User: How does an antibody grip a surface where greasy tryptophans and leucines sit beside charged side chains and exposed loop backbone? The target is a BON domain-containing protein from a Caldilineaceae bacterium, and the binder is an Fv.

Target sequence: MKQIDNLSRDGPTWYRITIQGRLDPQWSAWFDGLTIRCDGDGRTVLEGPIADQPALHGVIKKIRNLGLPLLTVTPVDGDETA

Starting Fv: VH: QVQLQQSDAELVKPGASVKISCKASGYGSLIFFFHWAKQKPEQGLEWIGYILNDGDPLKYNEKFKGKATLTADKSSSTAYMQLNSLTSEDSAVYFCKRSPQDHWGQGTTLTVSS VL: DIQMTQSPASLSVSVGETVTITCRASENIKGWLAWYQQKQGKSPQLLVYAASSLEDGVPSRFSGSGSGTQYSLKINSLQSEDFGSYYCQHSDKTPHTFGGGTRLEIK

Model: It has to cover the nonpolar patches while finding partners for the polar groups it buries. Every structure and outcome here is computed, with no measurement behind it. Numbering runs sequentially along each chain; binder residues are marked heavy or light, and unmarked ones are the target's.

The heavy chain faces helical Q26, W27, W30, N65 and L66. The light chain covers R22 and D24, the I36 to C38 strand, and G42. The starting Fv is the baseline until a candidate outperforms it.

User: What does heavy Q101->N/D102->Y with light Y49->N do?

Model: It underperforms in silico. In CDR-H3, heavy Q101 hydrogen-bonds to the L66 and G67 backbone and touches L68, while the shorter asparagine holds nothing steadily. Light N49, in the framework, keeps R22 but loses G42. Heavy Y102 gains a hydrogen bond to D24, apparently too little to compensate.

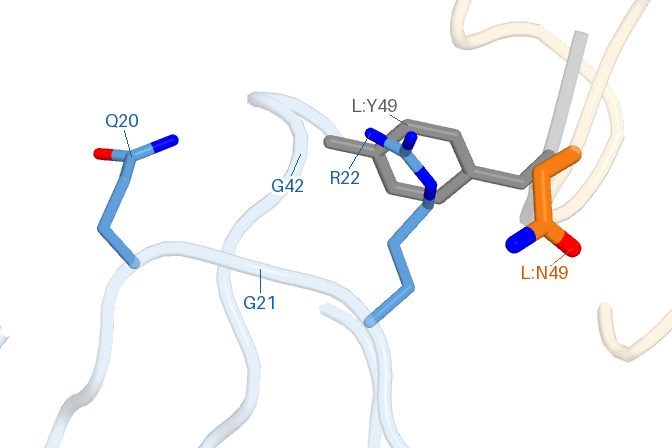
Light Y49->N near R22 and G42, with the old side chain gray, the new one orange and target residues blue. Each close-up shows one of several predicted models, with close polar atoms joined by dashes; some don't hold up in repeat predictions, and the text doesn't count them.

User: And heavy S99->G?

Model: The candidate comes out far behind in the prediction, with no reliable docking. This CDR-H3 serine only grazes Q26 and W27, so contacts don't explain the drop. Glycine may make the loop too flexible.

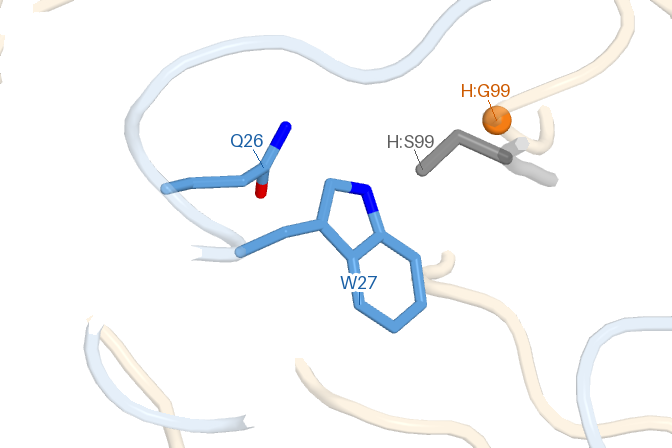
Heavy S99->G beside Q26 and W27.

User: How about heavy L30->Y/I31->T/D102->W?

Model: Predicted binding is reduced. In CDR-H1, heavy I31 nestles against W27, W30, N65 and L66; the smaller, more polar threonine retains only W30 and a backbone hydrogen bond to N65. Heavy Y30 reaches L66 and G67 but gives up its own backbone bond to N65, and heavy W102 leans on R22. Either loss could contribute.

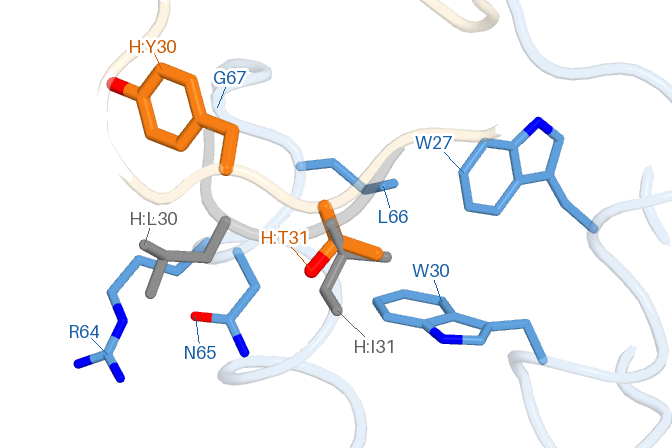
Heavy I31->T/L30->Y near W27, W30, N65 and L66.

User: What about heavy F33->Y/P100->K with light D92->E?

Model: This is predicted to be very harmful, and no credible complex emerges. In the baseline, heavy F33 lies against Q26 and W27, and light D92 just brushes P25. Heavy P100, in CDR-H3, sits among L23, W27, L66 and L68, an unwelcoming place for a charge, though the edits can't be separated.

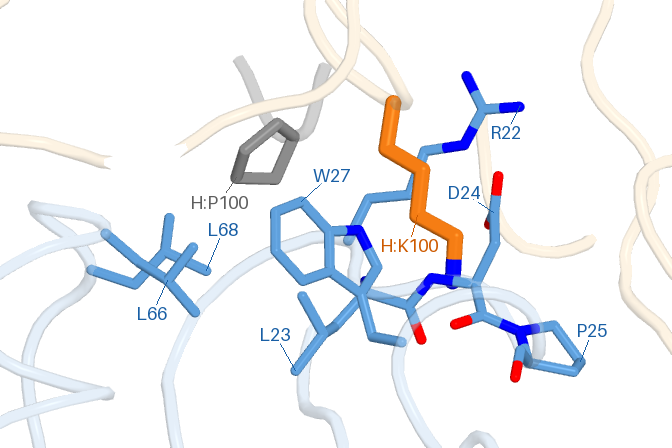
Heavy P100->K, laid onto the baseline pose, among L23, W27, L66 and L68.

User: Light S91->L?

Model: It comes out behind in the prediction. The CDR-L3 serine hydrogen-bonds to D24, whereas leucine merely skims D24 and P25. The carboxylate probably misses its partner.

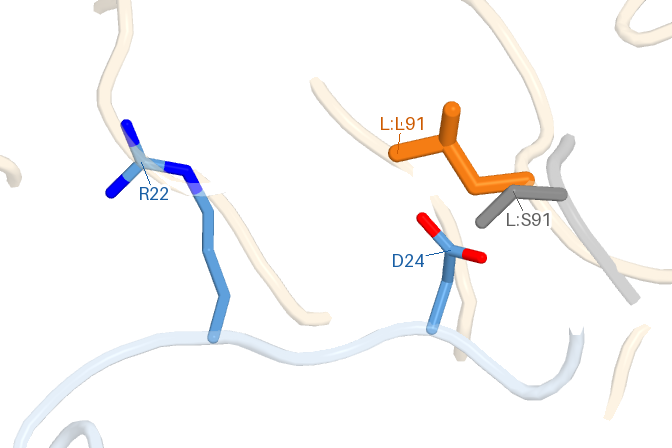
Light S91->L near R22 and D24.

User: What happens with light S53->T?

Model: Predicted binding is essentially unchanged, so the baseline keeps serine. Threonine preserves this CDR-L2 position's hydrogen bond to the G42 backbone and fits closer against that residue, while heavy P100 slips off L23. Either hydroxyl seems to serve.

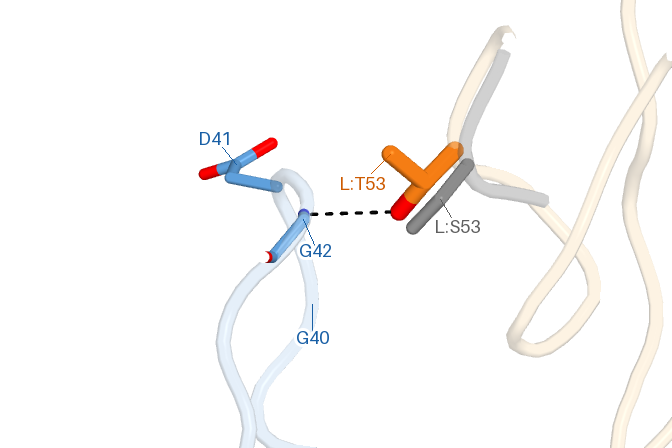
Light S53->T beside D41 and G42.

User: And light W32->Y?

Model: The candidate underperforms in silico. This CDR-L1 tryptophan spans L23 to P25 and I36 to C38. Tyrosine keeps D24, P25 and C38, loses L23 and R37, and meets I36 through a backbone hydrogen bond. Light S52 also gains a bond to the G40 backbone, but these polar links apparently don't repay the altered fit.

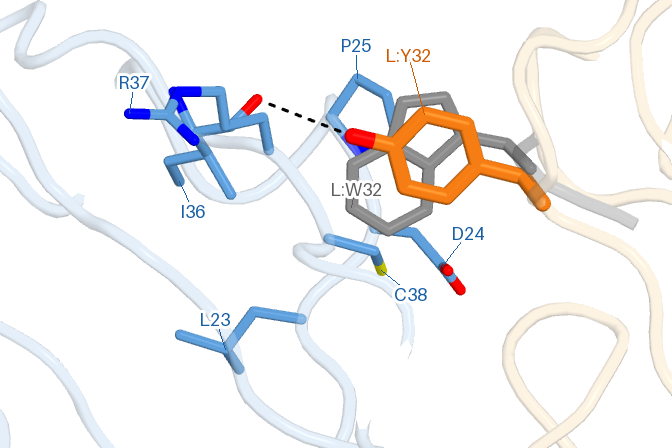
Light W32->Y against D24, P25, I36 and C38.

User: How does heavy S29->Q/I31->A with light Y49->L fare?

Model: Predicted binding falls. Heavy A31 no longer reaches W27 or L66, light L49 loses G42, and CDR-H3 lets go of L68. New hydrogen bonds, from heavy Q29 to the L66 backbone and heavy S99 to Q26, seem outweighed by the thinner packing.

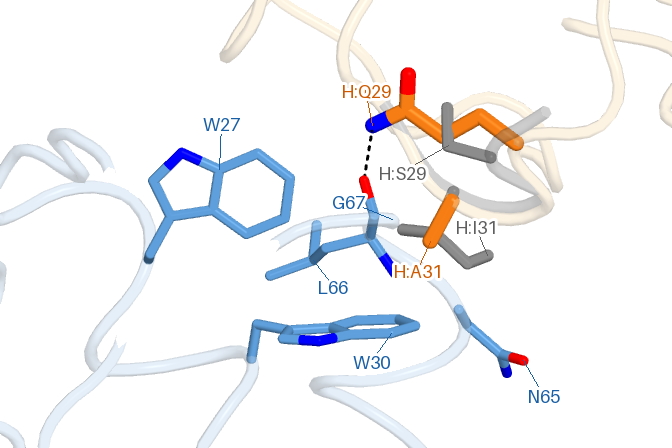
Heavy I31->A/S29->Q near W27, W30, N65 and L66.

User: What about heavy P100->R alone?

Model: It underperforms badly in silico, leaving the binding mode uncertain. Here one edit is responsible. Proline offers a compact nonpolar ring and restrains the backbone; arginine probably spoils both, bringing a long, charged chain to W27 and the leucines.

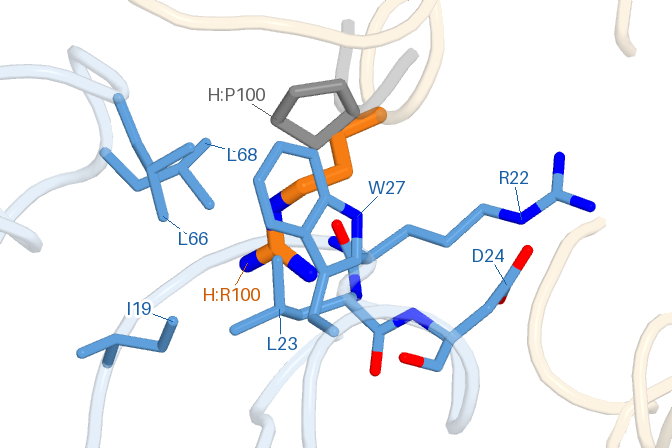
Heavy P100->R, laid onto the baseline pose, near R22, W27, L66 and L68.

User: And heavy S29->G/P100->L with light S53->G?

Model: The prediction puts it far behind. Heavy L100 keeps only W27 of proline's partners, and the glycines give up the serines' contacts with L66 and G42. Light E55 gains a salt bridge to R22, but that doesn't rescue the candidate.

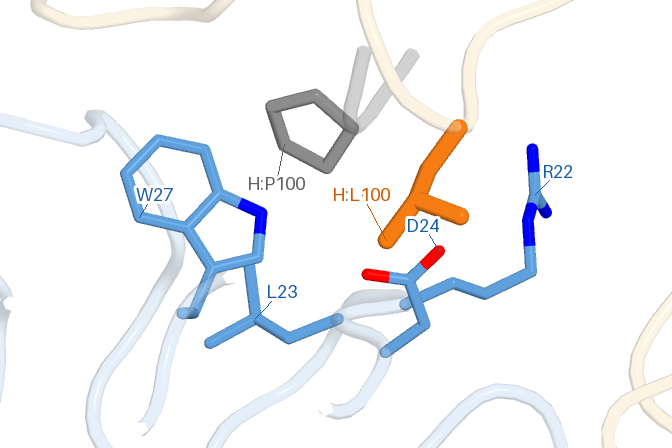
Heavy P100->L near L23 and W27, with the old binder laid onto the new pose.

User: Heavy I31->L/Y50->T/P100->M?

Model: Predicted binding drops sharply, and the Fv finds no dependable placement. Threonine removes the CDR-H2 ring that rests on Q26, while the other edits reshape side chains touching W27 and L66. Blame is unassigned, but staying nonpolar at heavy 31 and 100 doesn't save this combination.

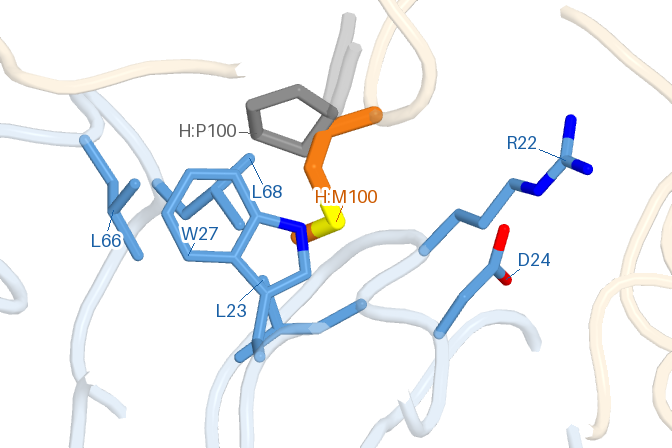
Heavy P100->M, laid onto the baseline pose, among L23, W27, L66 and L68.

User: What does light G31->I do?

Model: It is predicted to be harmful. Both residues only graze C38, so the contacts offer no explanation. A branched side chain might strain CDR-L1 next to light W32.

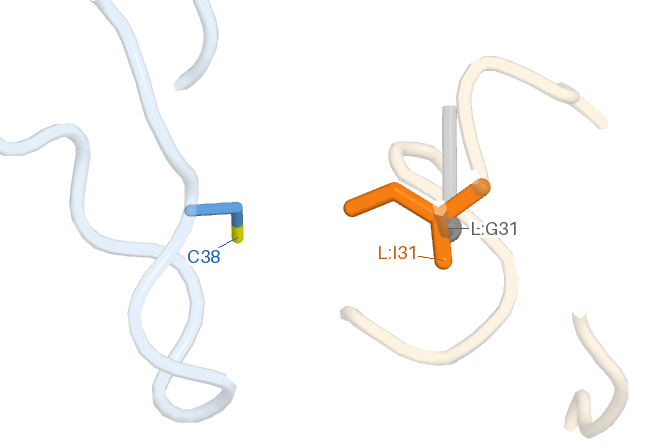
Light G31->I beside C38.

User: And heavy Q101->F?

Model: This one underperforms in silico. Phenylalanine still touches L68 but cannot hydrogen-bond to the L66 and G67 backbone, and heavy P100 loses L66. Together with the asparagine candidate, this suggests the position needs both polarity and reach.

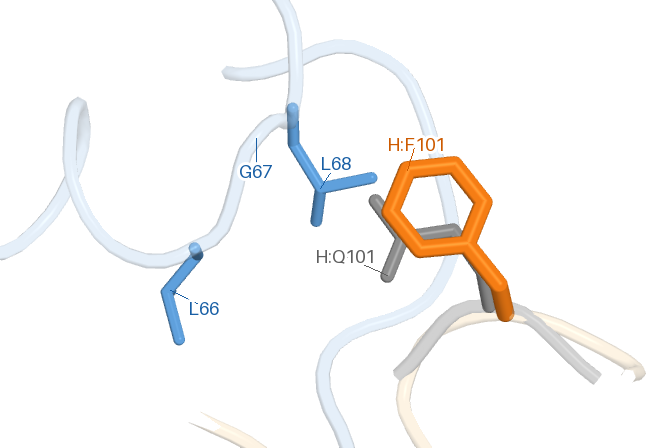
Heavy Q101->F beside L66, G67 and L68.

User: How about light S91->W?

Model: Predicted binding is reduced. Tryptophan presses against R22 and D24 but, like leucine, lacks serine's hydrogen bond to D24. Added surface seems a poor substitute.

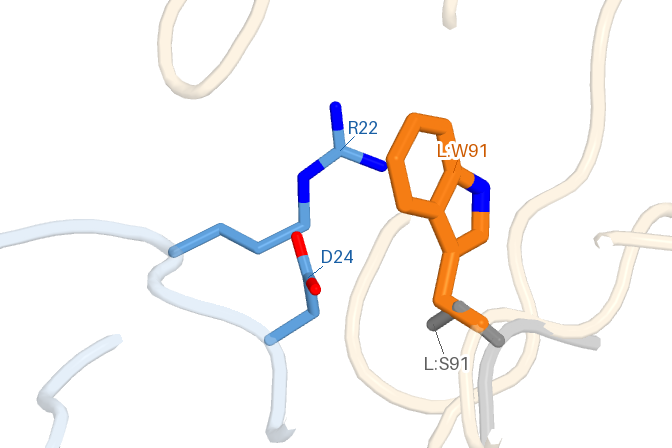
Light S91->W near R22 and D24.

User: Heavy S29->L/P100->R with light G31->T?

Model: It lands far behind in the prediction, without a trustworthy pose. The arginine does that even alone, so little can be learned about the other edits, at positions beside L66 and C38.

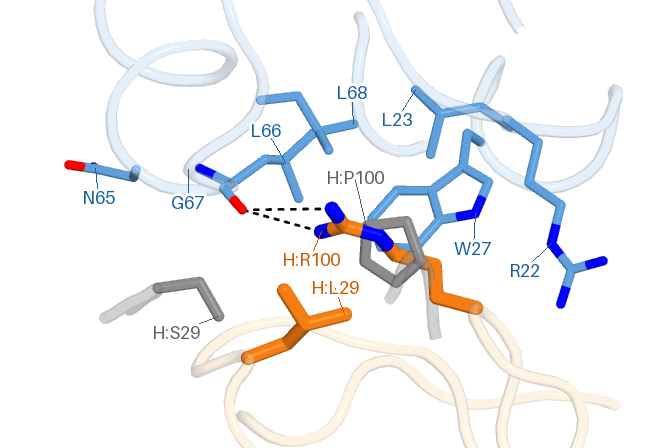
Heavy P100->R/S29->L near W27, L66 and L68.

User: What about heavy F33->Y with light S91->R/D92->R?

Model: The set is predicted to be strongly harmful, even though light R91 forms a salt bridge with D24. Heavy Y33 keeps Q26 and W27, and light R92 still only brushes P25. Elsewhere, heavy P100 loses L66 and heavy L30 shifts its packing from N65 to G67. The arginines' bulk, or their charge near R22, may unsettle the fit.

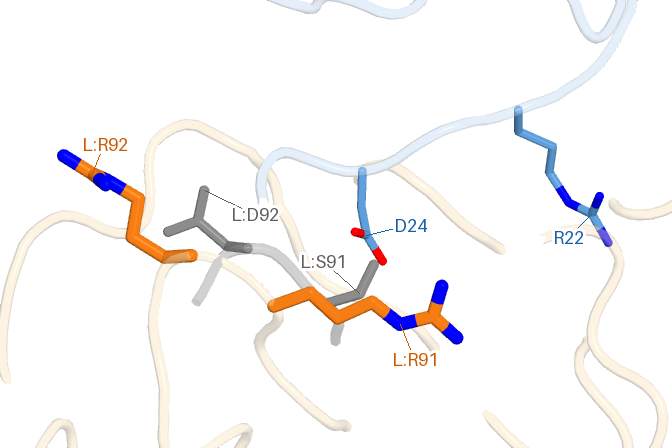
Light S91->R/D92->R near R22 and D24.

User: And light W32->F?

Model: It outperforms the baseline in silico and replaces it. Phenylalanine keeps D24, P25 and I36 to C38, although both it and heavy P100 lose L23. The contacts alone don't explain the gain. A compact ring without tyrosine's hydroxyl may simply sit more comfortably against the strand.

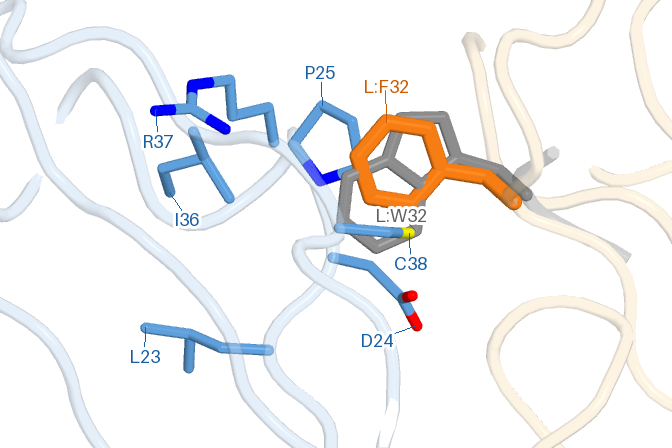
Light W32->F against D24, P25 and I36 to C38.

User: What does heavy I31->M/P57->I/S99->D do?

Model: Predicted binding is improved, and these edits join light F32 in the baseline. Heavy D99 hydrogen-bonds to Q26 and W27 and nestles against W27, where serine hardly reached. In CDR-H2, heavy I57 covers A29 and W30, where proline had no stable contact. Heavy M31 keeps W30 and the N65 backbone bond but releases W27 and L66. Heavy P100 and Q101 also lose their links to L66, and a baseline salt bridge from heavy D102 to R22 disappears. The new helix contacts plausibly outweigh these losses, but no edit can be credited alone.

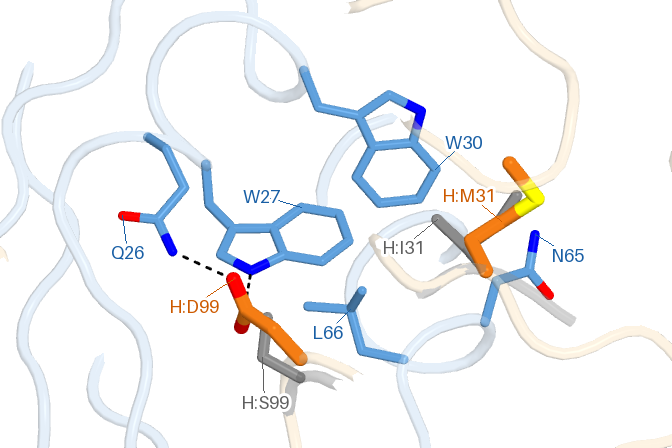
Heavy I31->M/S99->D near Q26, W27, W30 and N65.

User: Which design is best overall?

Model: The one carrying heavy I31->M/P57->I/S99->D and light W32->F. It comes out far ahead of the start in the prediction, with a confidently modelled interface.

Final Fv: VH: QVQLQQSDAELVKPGASVKISCKASGYGSLMFFFHWAKQKPEQGLEWIGYILNDGDILKYNEKFKGKATLTADKSSSTAYMQLNSLTSEDSAVYFCKRDPQDHWGQGTTLTVSS VL: DIQMTQSPASLSVSVGETVTITCRASENIKGFLAWYQQKQGKSPQLLVYAASSLEDGVPSRFSGSGSGTQYSLKINSLQSEDFGSYYCQHSDKTPHTFGGGTRLEIK

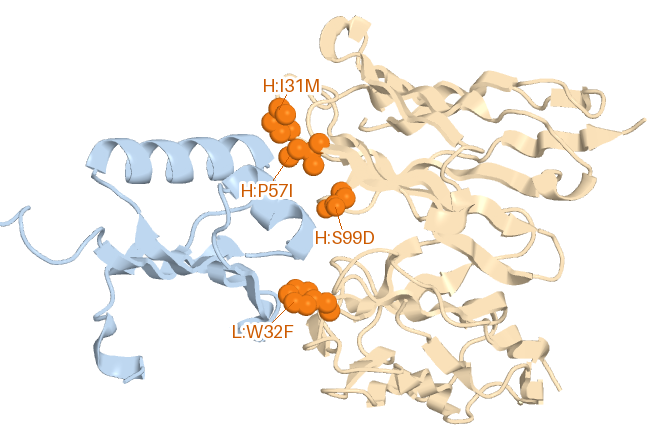
The final complex, with the target pale blue, the binder pale orange and side chains that differ from the start as orange spheres.

User: So what does this target want from a binder?

Model: The predictions favor close coverage of the Q26 to W30 helix: aromatics at heavy 33 and 50, nonpolar side chains at heavy 31, 52 and 57, and a hydrogen-bond acceptor such as aspartate at heavy 99. The choices at heavy 31, 57 and 99 are supported only as a group. Heavy P100 belongs against W27 and L68, with heavy Q101 reaching the G67 backbone.

On the light chain, they favor phenylalanine at 32 over tryptophan or tyrosine, serine at 91 for D24, and serine or threonine at 53 for G42. Light Y36 and Y49 remain as partners for R22.

They disfavor replacing heavy P100, glycine at heavy 99, bulk at light 31 or 91, and trading away the hydrogen bonds to D24 or the G67 backbone for greasy contact.